Reshaping a minibinder against MctR

The target is the transcriptional regulatory protein MctR from Rhizobium johnstonii: MTERPKIRVLLIDNHPLVLDGLKAVLETFDHIEVAGTAGLAQTGLEIGRQILPQVVLMDINMPKLSGIDAIELFRNELPQARVVMLSMHDSREYISSSVMHGAAGYILKDVSTDEIVSAIETVAGGGTYFSSGVFDALMGERVEEGSDPLTPRERDILGLIVAGRSNKEIAETLGITSATAETHRKNLKKKLGITTTAGLIRYALDHGIVSKVG

The starting minibinder has 69 residues: PVASFTVTLRDRDGNVYVLDGSIDEDEDVTMTVDEETARRFRKNPAAYYVILELALLHVLRILEELERQ

Modelled complex:
Amino acid sequence: MTERPKIRVLLIDNHPLVLDGLKAVLETFDHIEVAGTAGLAQTGLEIGRQILPQVVLMDINMPKLSGIDAIELFRNELPQARVVMLSMHDSREYISSSVMHGAAGYILKDVSTDEIVSAIETVAGGGTYFSSGVFDALMGERVEEGSDPLTPRERDILGLIVAGRSNKEIAETLGITSATAETHRKNLKKKLGITTTAGLIRYALDHGIVSKVG
Amino acid sequence: PVASFTVTLRDRDGNVYVLDGSIDEDEDVTMTVDEETARRFRKNPAAYYVILELALLHVLRILEELERQ
Repeated sequence: MTERPKIRVLLIDNHPLVLDGLKAVLETFDHIEVAGTAGLAQTGLEIGRQILPQVVLMDINMPKLSGIDAIELFRNELPQARVVMLSMHDSREYISSSVMHGAAGYILKDVSTDEIVSAIETVAGGGTYFSSGVFDALMGERVEEGSDPLTPRERDILGLIVAGRSNKEIAETLGITSATAETHRKNLKKKLGITTTAGLIRYALDHGIVSKVG
Repeated sequence: PVASFTVTLRDRDGNVYVLDGSIDEDEDVTMTVDEETARRFRKNPAAYYVILELALLHVLRILEELERQ
């Protein structure tokens, strides 16, 4: 009797043709409803309070309040809505900032309709989604080397630590004993003056340690 | 876990990579991938590092949010 619930989407972009085009394309899918559109982030937030969307597709470069800054407003004021950035830009900085502000995804505007729909489905289901343009951007702008005090061996160990590997796993990967891996872990933390997991992750990201191709 | 997340990444060839992450009360991070994703990493090892970078950005955001509480 009751139709399957549609994924309710809010589109926010300061280009009316983009809004019209996305709405027309997305509404050809019977499981998606474009419940609202807005030209500015603040207007989008007000509309979002009324329509309660599951997913928000939001442009980055908007006047007054950028899409990246708006992510935190949505997270604070409309926490049930999950924000996916739509962008013409593929820089590492935009991608990193979007994730750090709480975006549930990042998609380049040049992707196919099927990829946009996949992103909406994934994000509505609670996951995060990153398009092919993100893959290319992170590969193309890799940080080759940070100016840091770590030896190449210490950089390898930090990469494994932040990836969540235990001392046993580190030992197996590097061909050393677990006791030696623990010693390296302790010495690394002391050398960097960092004792928290967040601190180590921030250091690794800032110095390109997790970006190495293997 | 005190938090969990999933990262989905697609490449230009249409291959999809999925990573599940969790953070426990001691801020220890666990990351896992399914068999299909693991197999795809063998064919494209660079995808592992890209999805790991995205996953670590999620972990950092979550940990910073927990510190604000």

The binder's first strand pairs with the target strand at Thr128 to Phe130. Its second helix lies across a hydrophobic surface that includes target Val99, Phe135, Leu138, Ile201 and Leu205, bordered by Arg75, Arg92 and Arg202. All structures are computed, and each effect comes from comparing predicted interfaces, with nothing measured. Each candidate is judged against its parent, the best design so far.

The first candidate swaps Met31 to Ile and Ala47 to Ile, and predicted binding decreases. Position 31, on the third strand, stays marginal, while Ile47 on the second helix meets target Phe135 as alanine did. Binder Thr6 loses a strand-pairing hydrogen bond, though neither swap can be singled out.

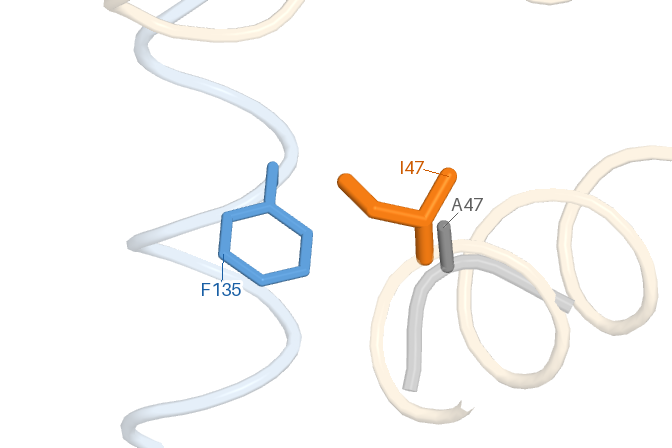
Ala47 to Ile beside target Phe135, with the old side chain gray, the new one orange and the target blue. The close-ups each come from a single predicted structure, whose polar contacts are dashed; some don't hold up in repeat predictions, and the text doesn't count them.

For the Arg12 to Leu variant, predicted affinity declines slightly. This loop residue still lies against target Ser132 but gives up its salt bridge to Asp136. New salt bridges from binder Arg10 may soften the loss.

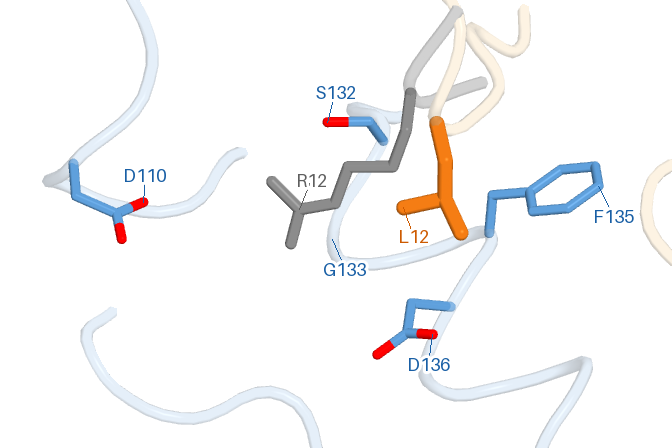
Arg12 to Leu near target Ser132 and Asp136.

With His58 to Val, modelled association is favored over the parent. The histidine, on the second helix, rested against target Val99, Thr128 and Phe130; valine only grazes the first two. Fewer contacts hardly explain a gain, but a partly buried polar ring may have been costly. This becomes the parent.

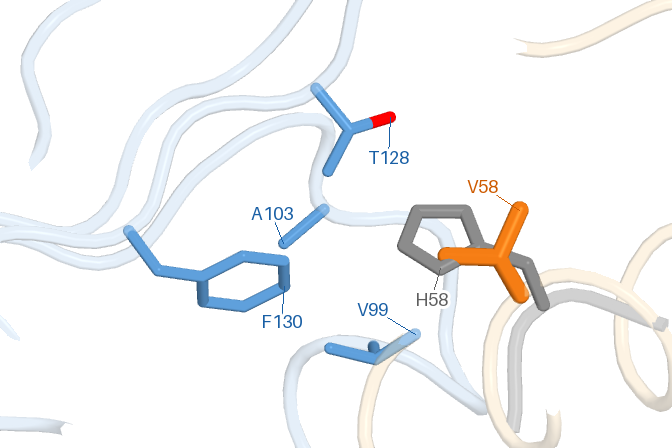
His58 to Val among target Val99, Thr128 and Phe130.

Next come Arg12 to Lys and Val59 to Met, predicted to do little to binding. Lysine keeps the salt bridge to target Asp136, though not the parent's to Asp110. Methionine covers target Ile201 as valine did, so the chemistry is largely conserved. The parent stays.

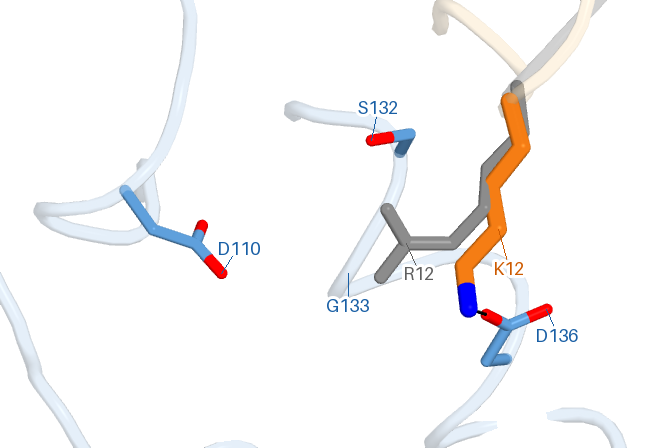
Arg12 to Lys near target Asp110 and Asp136.

For Thr8 to Leu, Leu56 to Phe and Arg68 to Asp, the computed change in binding is a decrease. Leu8 preserves the strand pairing, and Asp68 sheds both a salt bridge to target Glu72 and a like-charge approach to Arg75. In mid-helix, Phe56 reaches target Ala163 but loses Ile201 and Val210. The ring may fit poorly, although its effect is not isolated.

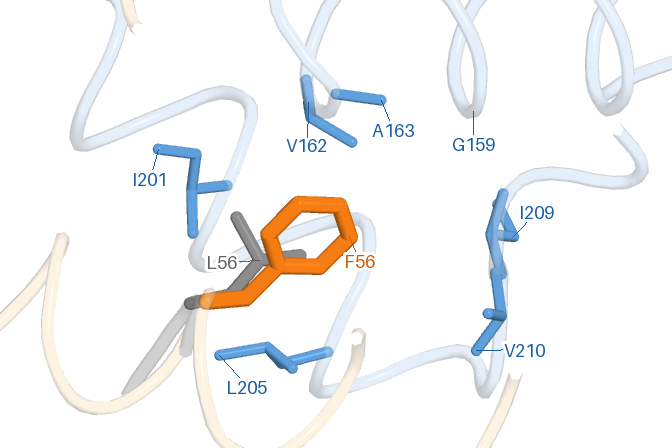
Leu56 to Phe among target Val162, Ala163, Ile201 and Leu205.

With Thr8 to Ala and Val50 to Ile, predicted affinity holds steady, and neither is kept. Alanine loses contact with target Tyr129 but retains the backbone hydrogen bonds, which need no threonine. On the second helix, Ile50 occupies the same target patch as valine: Phe135, Leu138 and Met139.

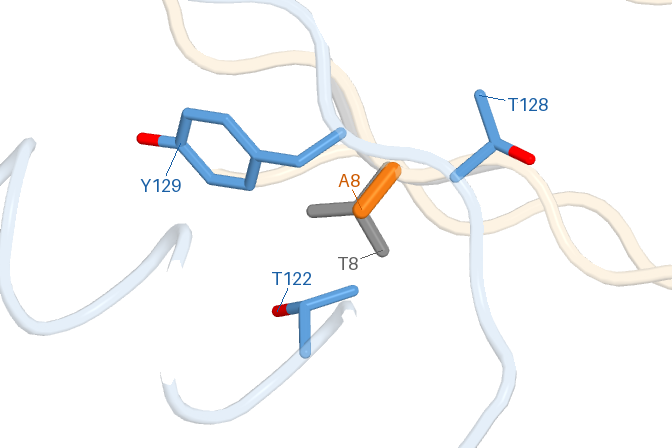
Thr8 to Ala beside target Thr128 and Tyr129.

A binder carrying Asp28 to Gln, Tyr49 to Pro and Val50 to Ile is predicted to associate more favorably, and becomes the parent. Gln28 has no stable partner, and Ile50 keeps its patch. Proline largely gives up the tyrosine's contacts with target Val210 and Lys212, while binder Tyr48 settles onto target Ser211 to Val213. That rearrangement may help, but the three swaps share the credit.

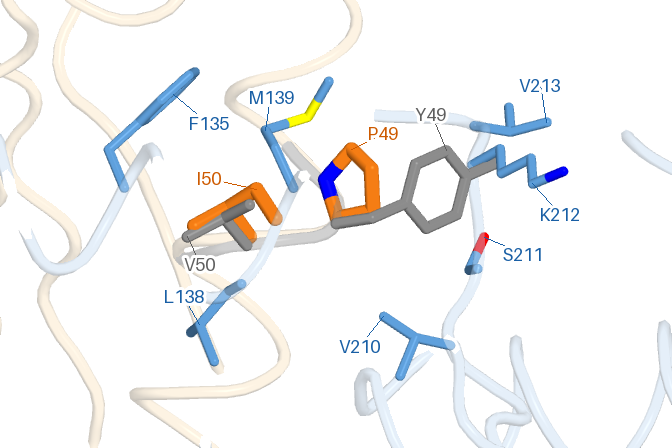
Val50 to Ile and Tyr49 to Pro with target Phe135, Leu138, Met139 and Val210 to Val213.

The prediction for Leu56 to Gln is essentially unchanged binding. Glutamine keeps leucine's contacts with target Val162, Ile201 and Leu205 and hydrogen bonds to the Val162 backbone, perhaps just repaying the cost of desolvating an amide. Leucine stays.

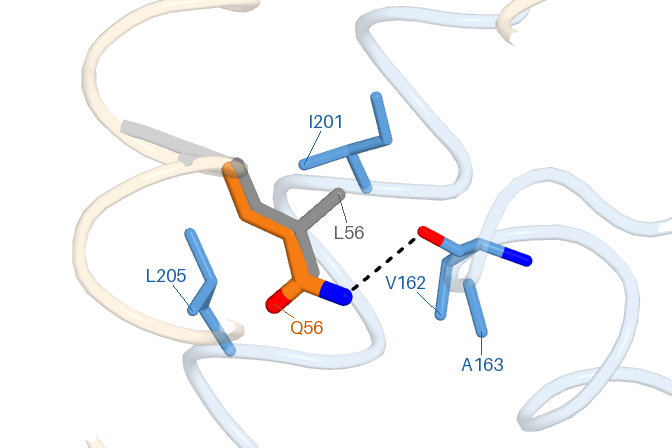
Leu56 to Gln among target Val162, Ile201 and Leu205.

Val29 to Leu brings no real change in computed binding and is set aside. From the third strand, valine skims target Gly164 and Thr197; leucine skims Val162, Gly164 and Ile201. Neither packs firmly.

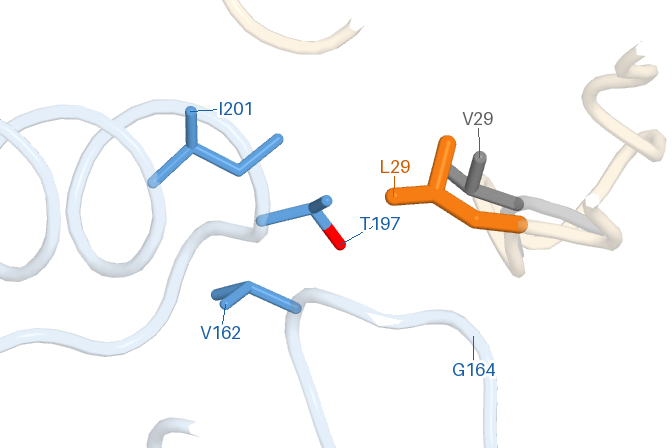
Val29 to Leu near target Val162, Gly164, Thr197 and Ile201.

For the variant with Asn44 to Tyr and Leu56 to Tyr, expected affinity declines. Tyr44, in a loop, finds no lasting partner. Tyr56 adds hydrogen bonds to the target backbone at Val162 and Ala163, but binder Glu27 and Tyr48 lose contacts. As with phenylalanine, I suspect the ring displaces its surroundings, though again it is not tested alone.

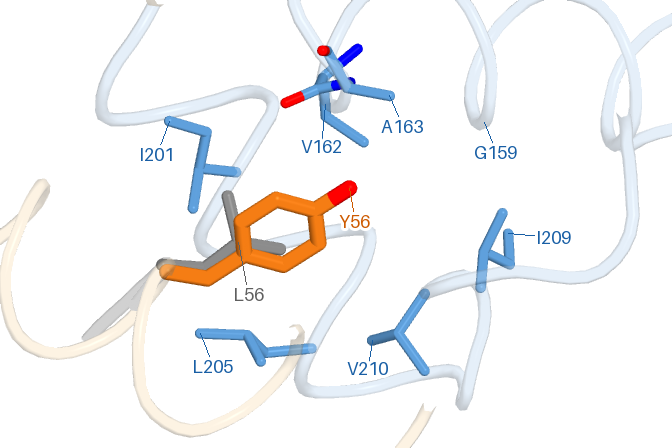
Leu56 to Tyr among target Val162, Ala163, Ile201 and Val210.

With Glu27 to Asp, Thr30 to Pro and Glu64 to Asp, modelled association is on par with the parent, which stays. On the third strand, Asp27 adds hydrogen bonds to target Thr197 and Pro30 brushes target Gly164. On the helix, Asp64 trades a salt bridge with target Arg202 for one with Arg75. Competition from water may limit what such bonds earn.

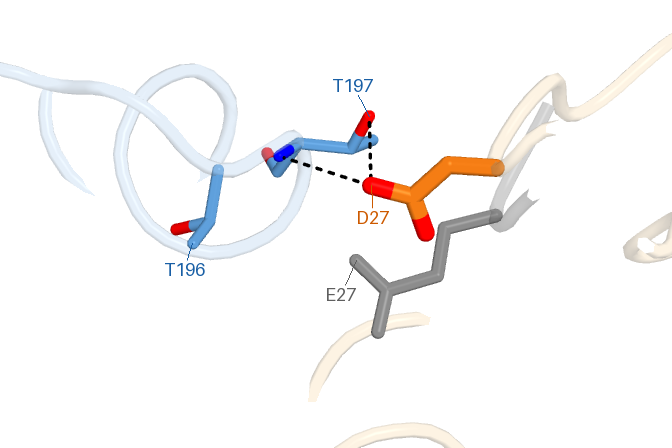
Glu27 to Asp beside target Thr196 and Thr197.

Then come Ala38 to Arg and Tyr48 to Glu, predicted to enhance binding. From the first helix, where alanine had no steady contact, Arg38 hydrogen bonds to the backbone of target Gly214. Glu48 exchanges the tyrosine's broad packing for a hydrogen bond to the target backbone at Val213, still touching Lys212. Long polar side chains seem to suit this end of the target. Both carry forward.

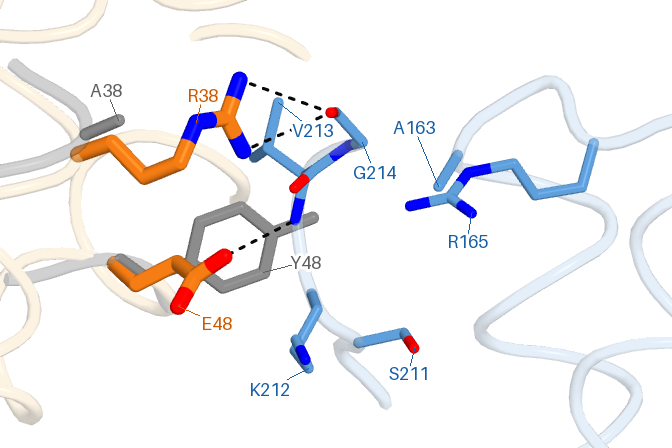
Tyr48 to Glu and Ala38 to Arg near target Ser211 to Gly214.

For Leu19 to Ile and Glu64 to Asp, the predicted change in binding is negligible, and the parent stands. On the second strand, Ile19 meets target Val213 as leucine did. The shorter Asp64 loses the bridge to target Arg202, suggesting that this pair is dispensable.

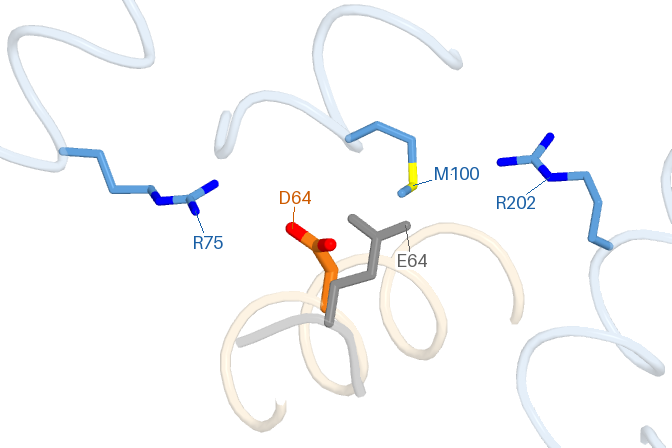
Glu64 to Asp with target Arg75, Met100 and Arg202.

With Val7 to His, Pro49 to Leu and Val58 to Glu, predicted affinity falls steeply. Leu49 touches target Val210 as proline did. His7 puts a polar ring against target Phe130 and Thr128, while Glu58 brings a charge near target Val99 without a salt bridge. Polarity in this greasy region is the likely cost, though the blame cannot be divided.

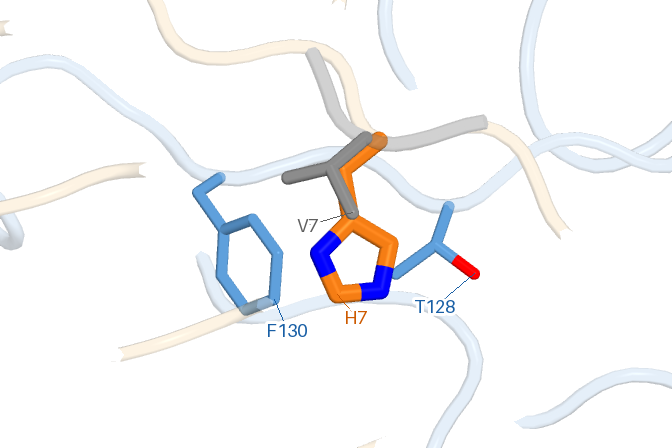
Val7 to His beside target Thr128 and Phe130.

A binder carrying Ser4 to Thr, Leu19 to Ile and Ile50 to Val is expected to associate about as well as the parent. Position 4 remains off the interface, and the other two keep their hydrophobic partners. Position 50 again appears to accept either branched residue.

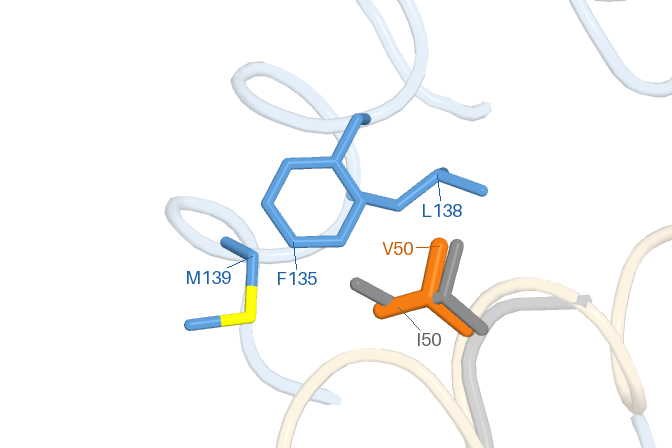
Ile50 to Val against target Phe135, Leu138 and Met139.

The best design combines Asp28 to Gln, Ala38 to Arg, Tyr48 to Glu, Tyr49 to Pro, Val50 to Ile and His58 to Val. It is predicted to bind far better than the start, with a confidently modelled interface: PVASFTVTLRDRDGNVYVLDGSIDEDEQVTMTVDEETRRRFRKNPAAEPIILELALLVVLRILEELERQ

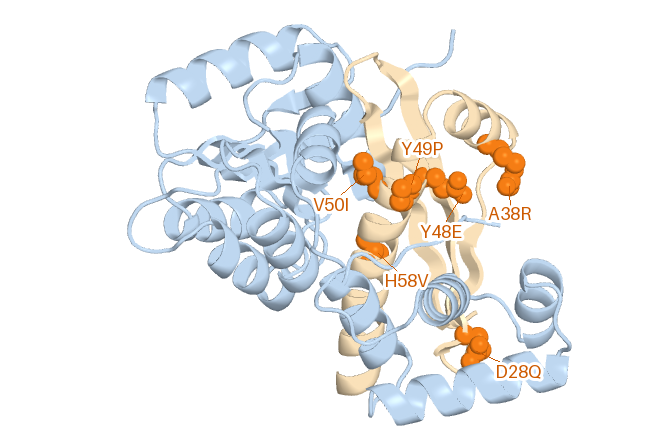
The final complex, with the target pale blue, the binder pale orange and the changed side chains as orange spheres.

The predictions favor a binder that pairs its backbone at positions 6, 8 and 10 with target Thr128 to Ser132, and sets hydrophobic residues 7 and 9 against target Phe130. The second helix should offer aliphatic side chains at 50, 54, 57 and 60, leucine or glutamine at 56, and a small nonpolar residue at 58. Binder Glu53 and Glu65 pair with target Arg92 and Arg75, though neither is varied. Near the target's C-terminus, the favored combination is Pro49 with hydrogen-bonding Arg38 and Glu48.

The predictions lean toward keeping a positive charge at binder position 12 and, on the evidence of combined swaps, avoiding aromatic rings at 56 and polar or charged groups at 7 and 58. Extra hydrogen bonds alone do not reliably improve predicted binding.